Substitutions in a nanobody against aristolochene synthase

The target was aristolochene synthase from leotiomyceta, with this sequence: MATFVANLGLSLFLAHLSKIVVPLSAVHTPVISYQPNLAYPVHNDAGVESPPPSPTGKADVPLASRFKVRCHPLEPEVTNQVNEYFLTHWPFKDDKAKKKFVGAGFSYVTCLYFPMAKDDRIQFACKLLTLLFLIDDLLEDMSFKDGSAYNEKLIPIARGDVLPDRKVPAEWIMYYLWESMRTHDRDLADGILEPTFTFMRAQTDKSRLTIKEMGPYLTYREKDVGKA

The starting nanobody, numbered sequentially along its chain, was: QVQLQESGGGLVQAGGSLRLSCAASGNTPNIIIMGWYRQAPGKERELVAGINNYGVTDYADSVKGRFTISRDNAKNTVYLQMNSLKPEDTAVYYCAVAKLRFSSGDLLEEYWGQGTQVTVSS

Predicted starting complex, target first:
Amino acid sequence: MATFVANLGLSLFLAHLSKIVVPLSAVHTPVISYQPNLAYPVHNDAGVESPPPSPTGKADVPLASRFKVRCHPLEPEVTNQVNEYFLTHWPFKDDKAKKKFVGAGFSYVTCLYFPMAKDDRIQFACKLLTLLFLIDDLLEDMSFKDGSAYNEKLIPIARGDVLPDRKVPAEWIMYYLWESMRTHDRDLADGILEPTFTFMRAQTDKSRLTIKEMGPYLTYREKDVGKA
Amino acid sequence: QVQLQESGGGLVQAGGSLRLSCAASGNTPNIIIMGWYRQAPGKERELVAGINNYGVTDYADSVKGRFTISRDNAKNTVYLQMNSLKPEDTAVYYCAVAKLRFSSGDLLEEYWGQGTQVTVSS
């Protein structure tokens, strides 16, 4: 029950975000262009392909089953900018946490999910999703009650109704991201506001696994691409 | 790129008042928070008061009821009215602004004034 609600909440949030960042004309275009079976070695020959350095075999995949991976054209630039932003401002515990963050590839995965997003909006999507995942990591170390209180404090900050504590990165990153989105396009930013709060409330219920479930699925695809 | 001009500091007796002003000039579009910080010798810099574009304010507990922050959006100027001053309010007061930046992917720019001394004598 709780896991289903959390998975539905993430799916609904991503659908709302798609309407904000993707041109209306492209909303009717299939966005799925990445197939899991193309990202793994498909050598049923008893794993003969040892752990070769990552570039999976591609010549052995039948042409009929190969789809081109669609990724947002700005992915390299946006990934670098968003990673640098959070590496600078987010309070990672140590260098291991920073390497884990970079390896998770939240911006890369976001660019795979929204390959048709407008060029001037894809960075906002990457920052928003990255922030929500980083907050979920913090919530893992909290009780559900404390995590709910943490997220409920962030909600009026995202609205601009409460100023952030400059010493608390989650607060001022949330505040500045939302002010930036509203300044860029107020109507569209307002369109994702309540869906974001619905998602945040769901991540503190009994649903912490939902964000991690999305992350592992998307990270799984990235491992075959990102070792270059 | 944003210049901050502070004024209004000085020496005052306990129980007195001062009004600090800070005018922002230069590339001022997208300033979203203006505020005042202070730093006493040997102490960390602390927030005194902040105000956003919507008039929402925040105050340090130690100054609530005595200090009032306000802004004039047309002049890009922030004010700090400091009443019932105490010797503990003695510090260098810094004007600060937070500005949105859309290029290069860095959303946050902060600009700081050079500081103005406030000294409250007993």

All structures and binding outcomes here were computed predictions, not measurements.

The first variant, L100→F in the nanobody's CDR3, was predicted to leave binding about the same. Leucine lay against the target's E179 and S180. The larger ring kept both and also reached target Y176, while further contacts appeared elsewhere. Touching more of the target brought no clear benefit, so leucine stayed.

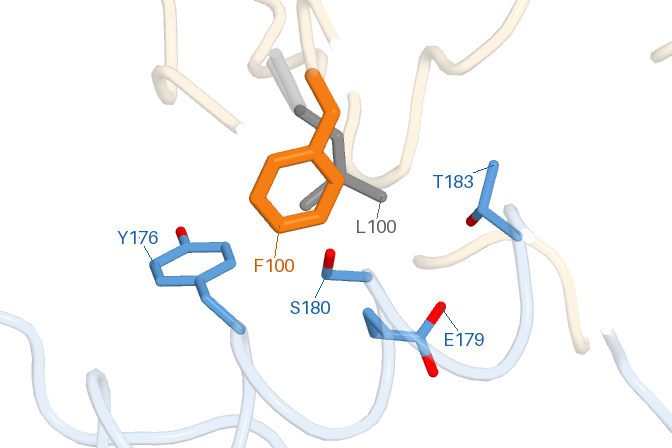
L100→F beside target Y176, E179, S180 and T183, with the old side chain gray, the new one orange and target residues blue. Only one of the repeated predictions is pictured each time, with dashes for its possible hydrogen bonds; the description keeps to bonds found in a majority of the models.

Next came E110→Y, also in CDR3, which was predicted to impair binding severely. Glutamate had formed a salt bridge with the target's R166, and with tyrosine the nanobody could not be placed reliably. Losing the negative charge opposite that arginine was a likely cause, though the ring's bulk may have contributed.

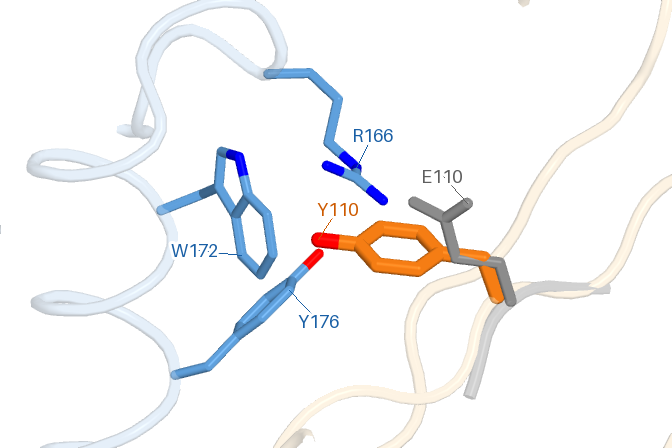
E110→Y laid onto the earlier pose, near target R166, W172 and Y176.

In CDR1, I32→V was predicted to improve binding greatly. Isoleucine had touched the target's Y176 and E179. Valine, one carbon smaller, touched only Y176, and the nanobody's neighbouring I33 now reached that tyrosine too. The smaller branched side chain may have let the loop settle better against the helix. This became the best design so far.

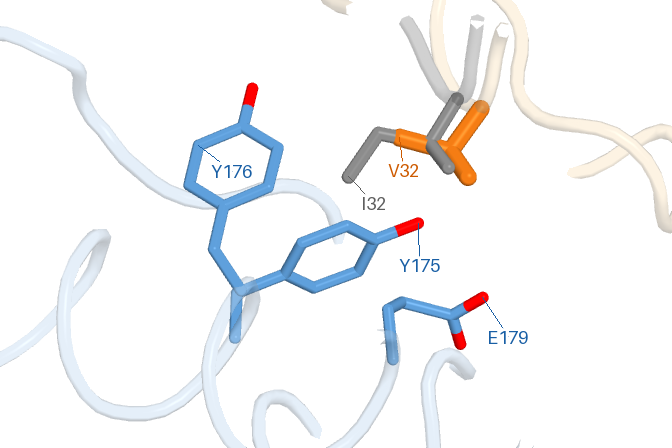
I32→V with target Y175, Y176 and E179.

On that new background, V32→P was predicted to impair binding. Proline kept target Y176 and restored the contact with E179, while the nanobody's I33 gained target P164. Perhaps proline's constrained backbone suited the loop poorly, or a nonpolar group against E179 was unhelpful, as it may have been with isoleucine. Valine was retained.

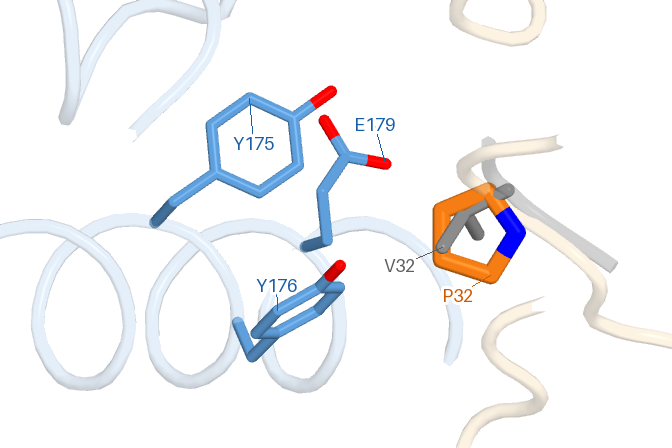
V32→P with target Y175, Y176 and E179.

In CDR2, the substitution N52→H was predicted to impair binding sharply. Asparagine had made hydrogen bonds to the target's G160 backbone and to Y175, while resting against L163. With histidine, no dependable arrangement of the complex emerged. Histidine can form hydrogen bonds too, but its ring probably could not reproduce the geometry of the small amide.

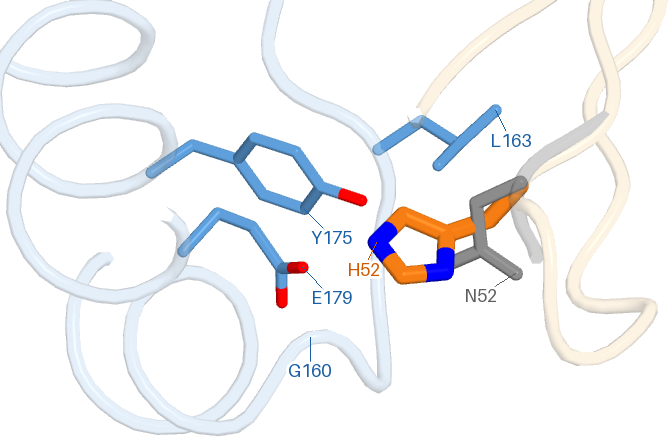
N52→H laid onto the earlier pose, near target G160, L163, Y175 and E179.

At the same position, N52→Y was predicted to impair binding greatly. The nanobody adopted a different pose, in which tyrosine hydrogen-bonded to the backbone of target L112 and lay against Y113 and P115. These contacts replaced those with G160, L163 and Y175, suggesting that the original site could not accommodate the large ring.

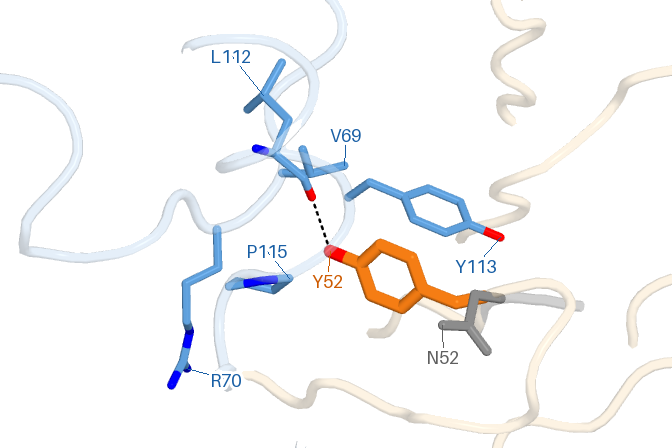
N52→Y with the old binder laid onto the new pose, near target L112, Y113 and P115.

Back in CDR3, G105→K was predicted to impair binding badly. The glycine backbone had made a hydrogen bond to the target's K127, whereas the lysine variant had no convincing placement. A side chain here may have crowded the target or disturbed a backbone shape that glycine allows, with repulsion between the lysines a possible extra cost.

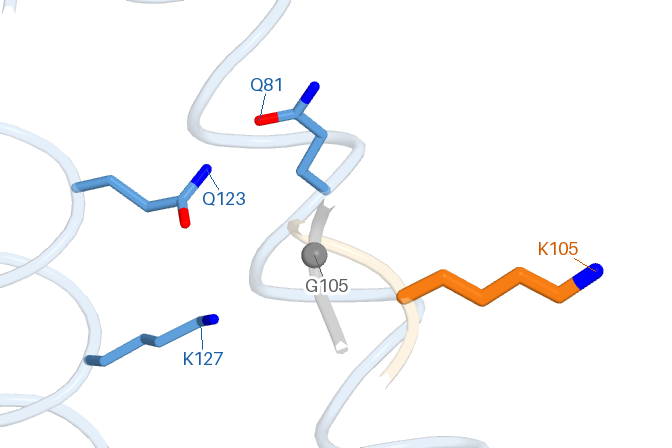
G105→K laid onto the earlier pose, near target Q81, Q123 and K127.

One residue along, D106→S was predicted to impair binding severely. In the best design so far, aspartate formed a hydrogen bond with the target's H89, and with serine the nanobody's position became uncertain. Serine is polar but shorter and uncharged, so it plausibly could not replace the carboxylate opposite that histidine.

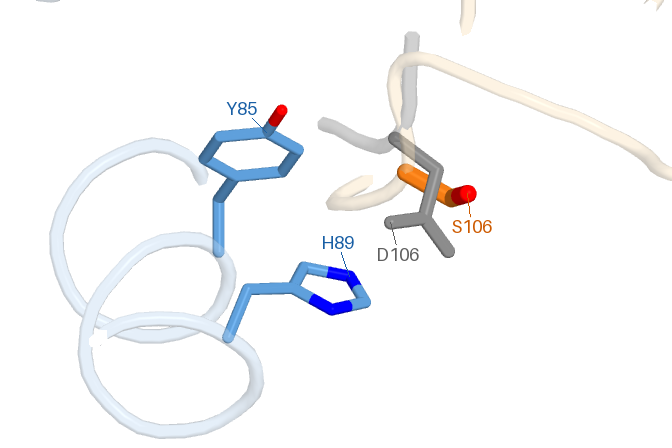
D106→S with target Y85 and H89.

The variant K99→R, in CDR3, was predicted to impair binding. Neither of these positively charged side chains touched the target consistently. The nanobody's adjacent L100 did change partners, gaining target Y176 and losing T183. That hinted at an indirect effect on the loop, but the contacts gave no firm explanation.

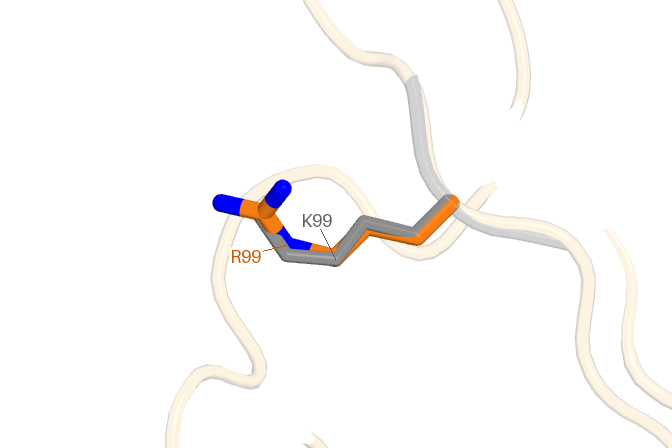
K99→R, with no target residue close enough to be drawn.

Returning to CDR2, N52→E was predicted to impair binding greatly. Where asparagine had linked the target's G160 and Y175, the longer, charged glutamate gave no trustworthy pose. Histidine, tyrosine and glutamate differ chemically but are all larger than asparagine, which suggested a site needing a compact group with precisely placed hydrogen bonds.

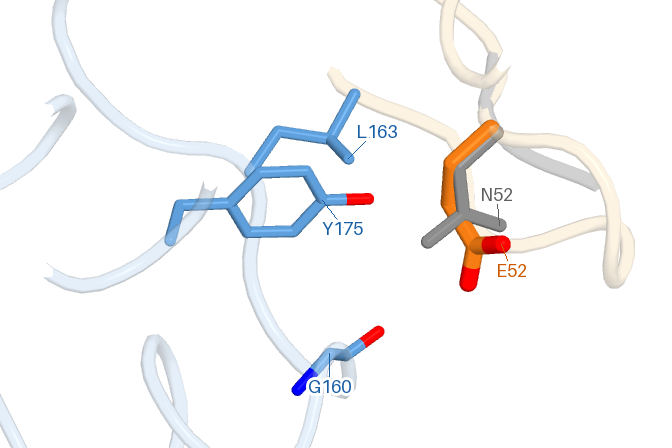
N52→E laid onto the earlier pose, near target G160, L163 and Y175.

Then G105→Q, in CDR3, was predicted to impair binding sharply. The complex could no longer be modelled with confidence, leaving no assurance of the backbone hydrogen bond to target K127. Because glutamine is neutral, charge repulsion could not explain both substitutions here. Limited room or a need for glycine's backbone freedom fitted both.

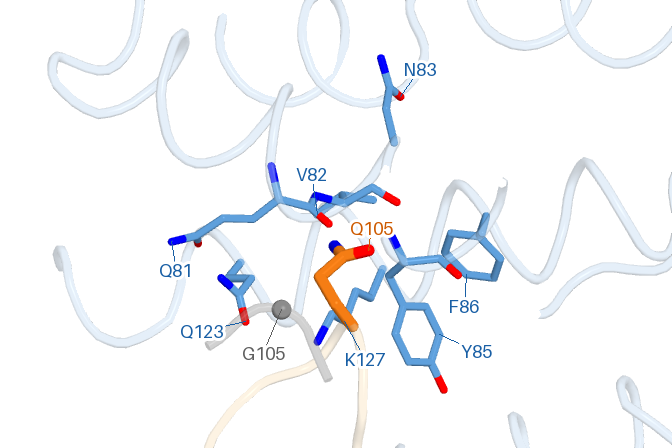
G105→Q laid onto the earlier pose, near target residues including Q81, Y85, Q123 and K127.

The CDR2 substitution D58→N was predicted to improve binding. Both side chains rested against the target's L163, so the contacts alone did not explain the gain. Asparagine has nearly the same shape without the charge, and may have been easier to shield from water beside a leucine. It joined V32 in the best design so far.

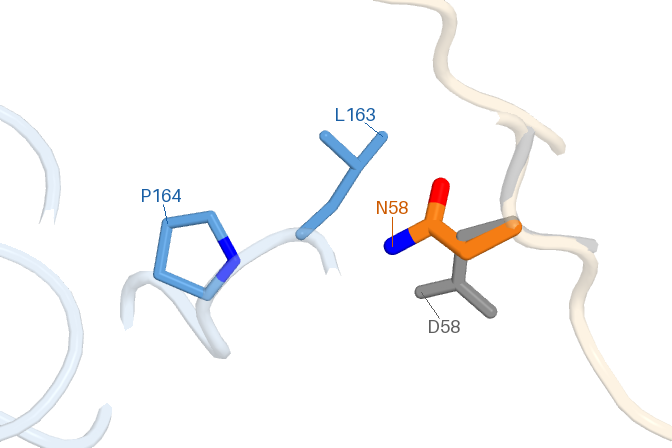
D58→N with target L163 and P164.

With I33→L in CDR1, predicted binding was essentially unchanged. Isoleucine had lain against the target's helical Y175 and Y176, while leucine touched L163 in the nearby target loop. Moving the side chain's branch point apparently traded one hydrophobic patch for another of similar value. Isoleucine was kept.

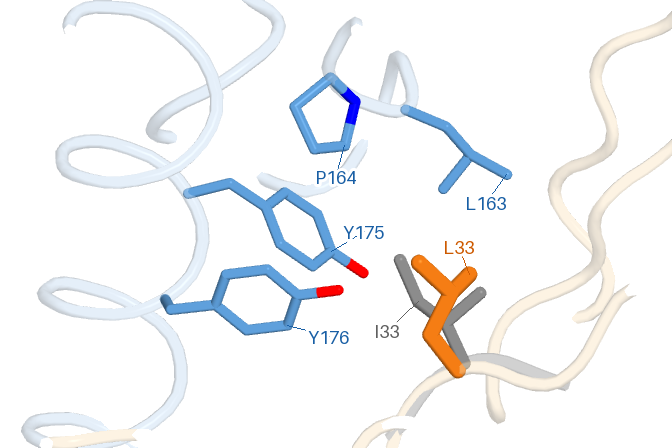
I33→L with target L163, P164, Y175 and Y176.

Near the start of CDR3, A98→G was predicted to impair binding. Alanine's methyl group had touched target Y176, and glycine made no lasting contact. Among other shifts, the nanobody's I33 exchanged target Y175 for L163. Removing the methyl may have left a gap beside Y176 or loosened the base of the loop.

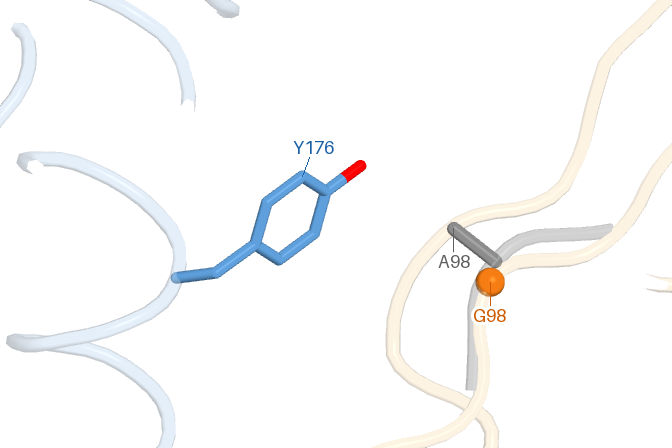
A98→G with target Y176.

Further along CDR3, L108→G was predicted to impair binding. Leucine had covered the target's W172 and Y176, and glycine reached neither. The nanobody's I33 also lost target Y176, although it gained P164. As at position 98, taking a side chain away from this aromatic surface seemed to be costly.

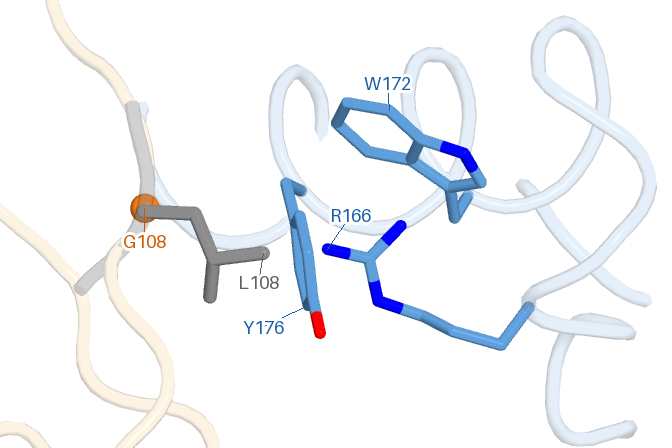
L108→G with target R166, W172 and Y176.

At that same position, L108→H was predicted to improve binding. Histidine preserved the contacts with target W172 and Y176. Elsewhere, the nanobody's I33 gained target L163 and P164, its framework Y37 reached R166, and its V56 lost L163. A flat, polar ring may have suited the aromatic pair better than leucine, or the benefit may have come from those surrounding adjustments. Histidine was carried forward.

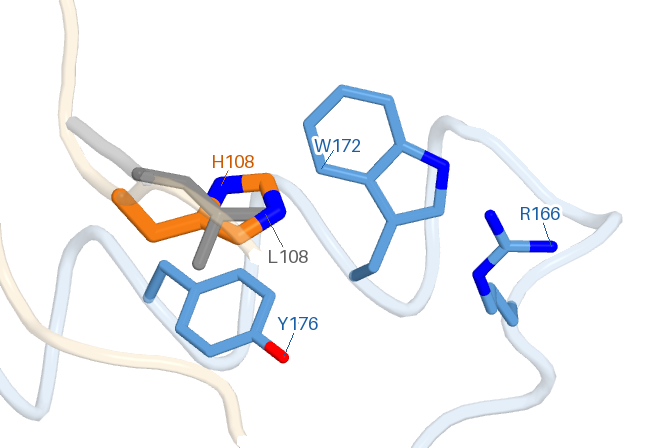
L108→H with target R166, W172 and Y176.

Beside it, L107→I was predicted to make little difference to binding. Both isomers touched the target's Y85, K127, Y176 and L177. This largely hydrophobic patch appeared to accept either branching pattern at the same size, and leucine remained.

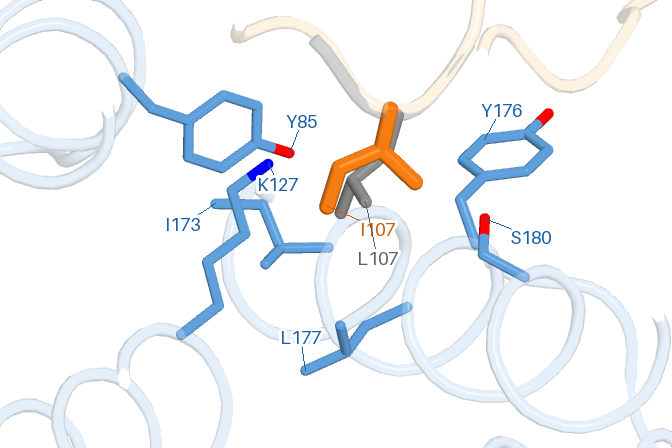
L107→I with target Y85, K127, I173, Y176, L177 and S180.

The best design overall carried I32→V, D58→N and L108→H. Together these were predicted to improve binding greatly over the starting nanobody, and the interface was modelled with confidence. Its sequence was: QVQLQESGGGLVQAGGSLRLSCAASGNTPNIVIMGWYRQAPGKERELVAGINNYGVTNYADSVKGRFTISRDNAKNTVYLQMNSLKPEDTAVYYCAVAKLRFSSGDLHEEYWGQGTQVTVSS

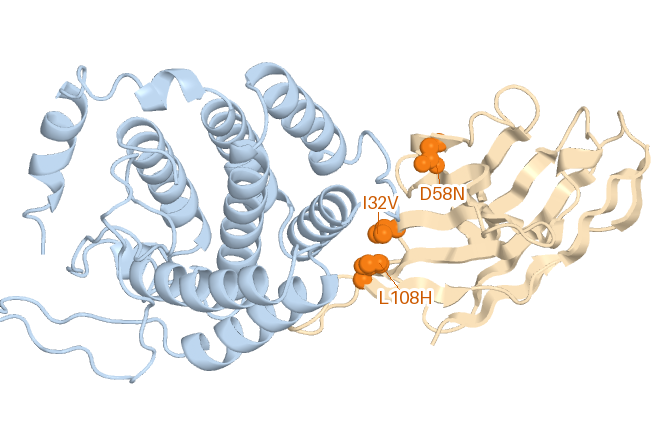
The final complex, with the target pale blue, the binder pale orange and the side chains that differ from the start as orange spheres.

Taken together, the predictions favored a binder that gathered side chains around the target's Y176. On the nanobody, that meant a small branched valine at 32, an aliphatic residue at 33, alanine's methyl at 98, a leucine-sized hydrophobic group at 107, and histidine at 108, which also met target W172. Leucine and isoleucine served about equally at 33 and 107. Against the target's L163, neutral asparagine at nanobody position 58 was preferred to aspartate.

Around that centre, the predictions favored keeping the polar anchors as they were: the nanobody's compact N52 against target G160 and Y175, its G105 backbone against K127, its acidic D106 against H89, and its acidic E110 against R166. Every replacement tried at those positions carried a large predicted cost. Smaller penalties argued against glycine at 98 or 108, proline at 32 and arginine at 99, while extra bulk at 100 brought no clear gain. For this target, the predictions favored modest changes in shape and polarity that left the anchors intact and the aromatic surface covered.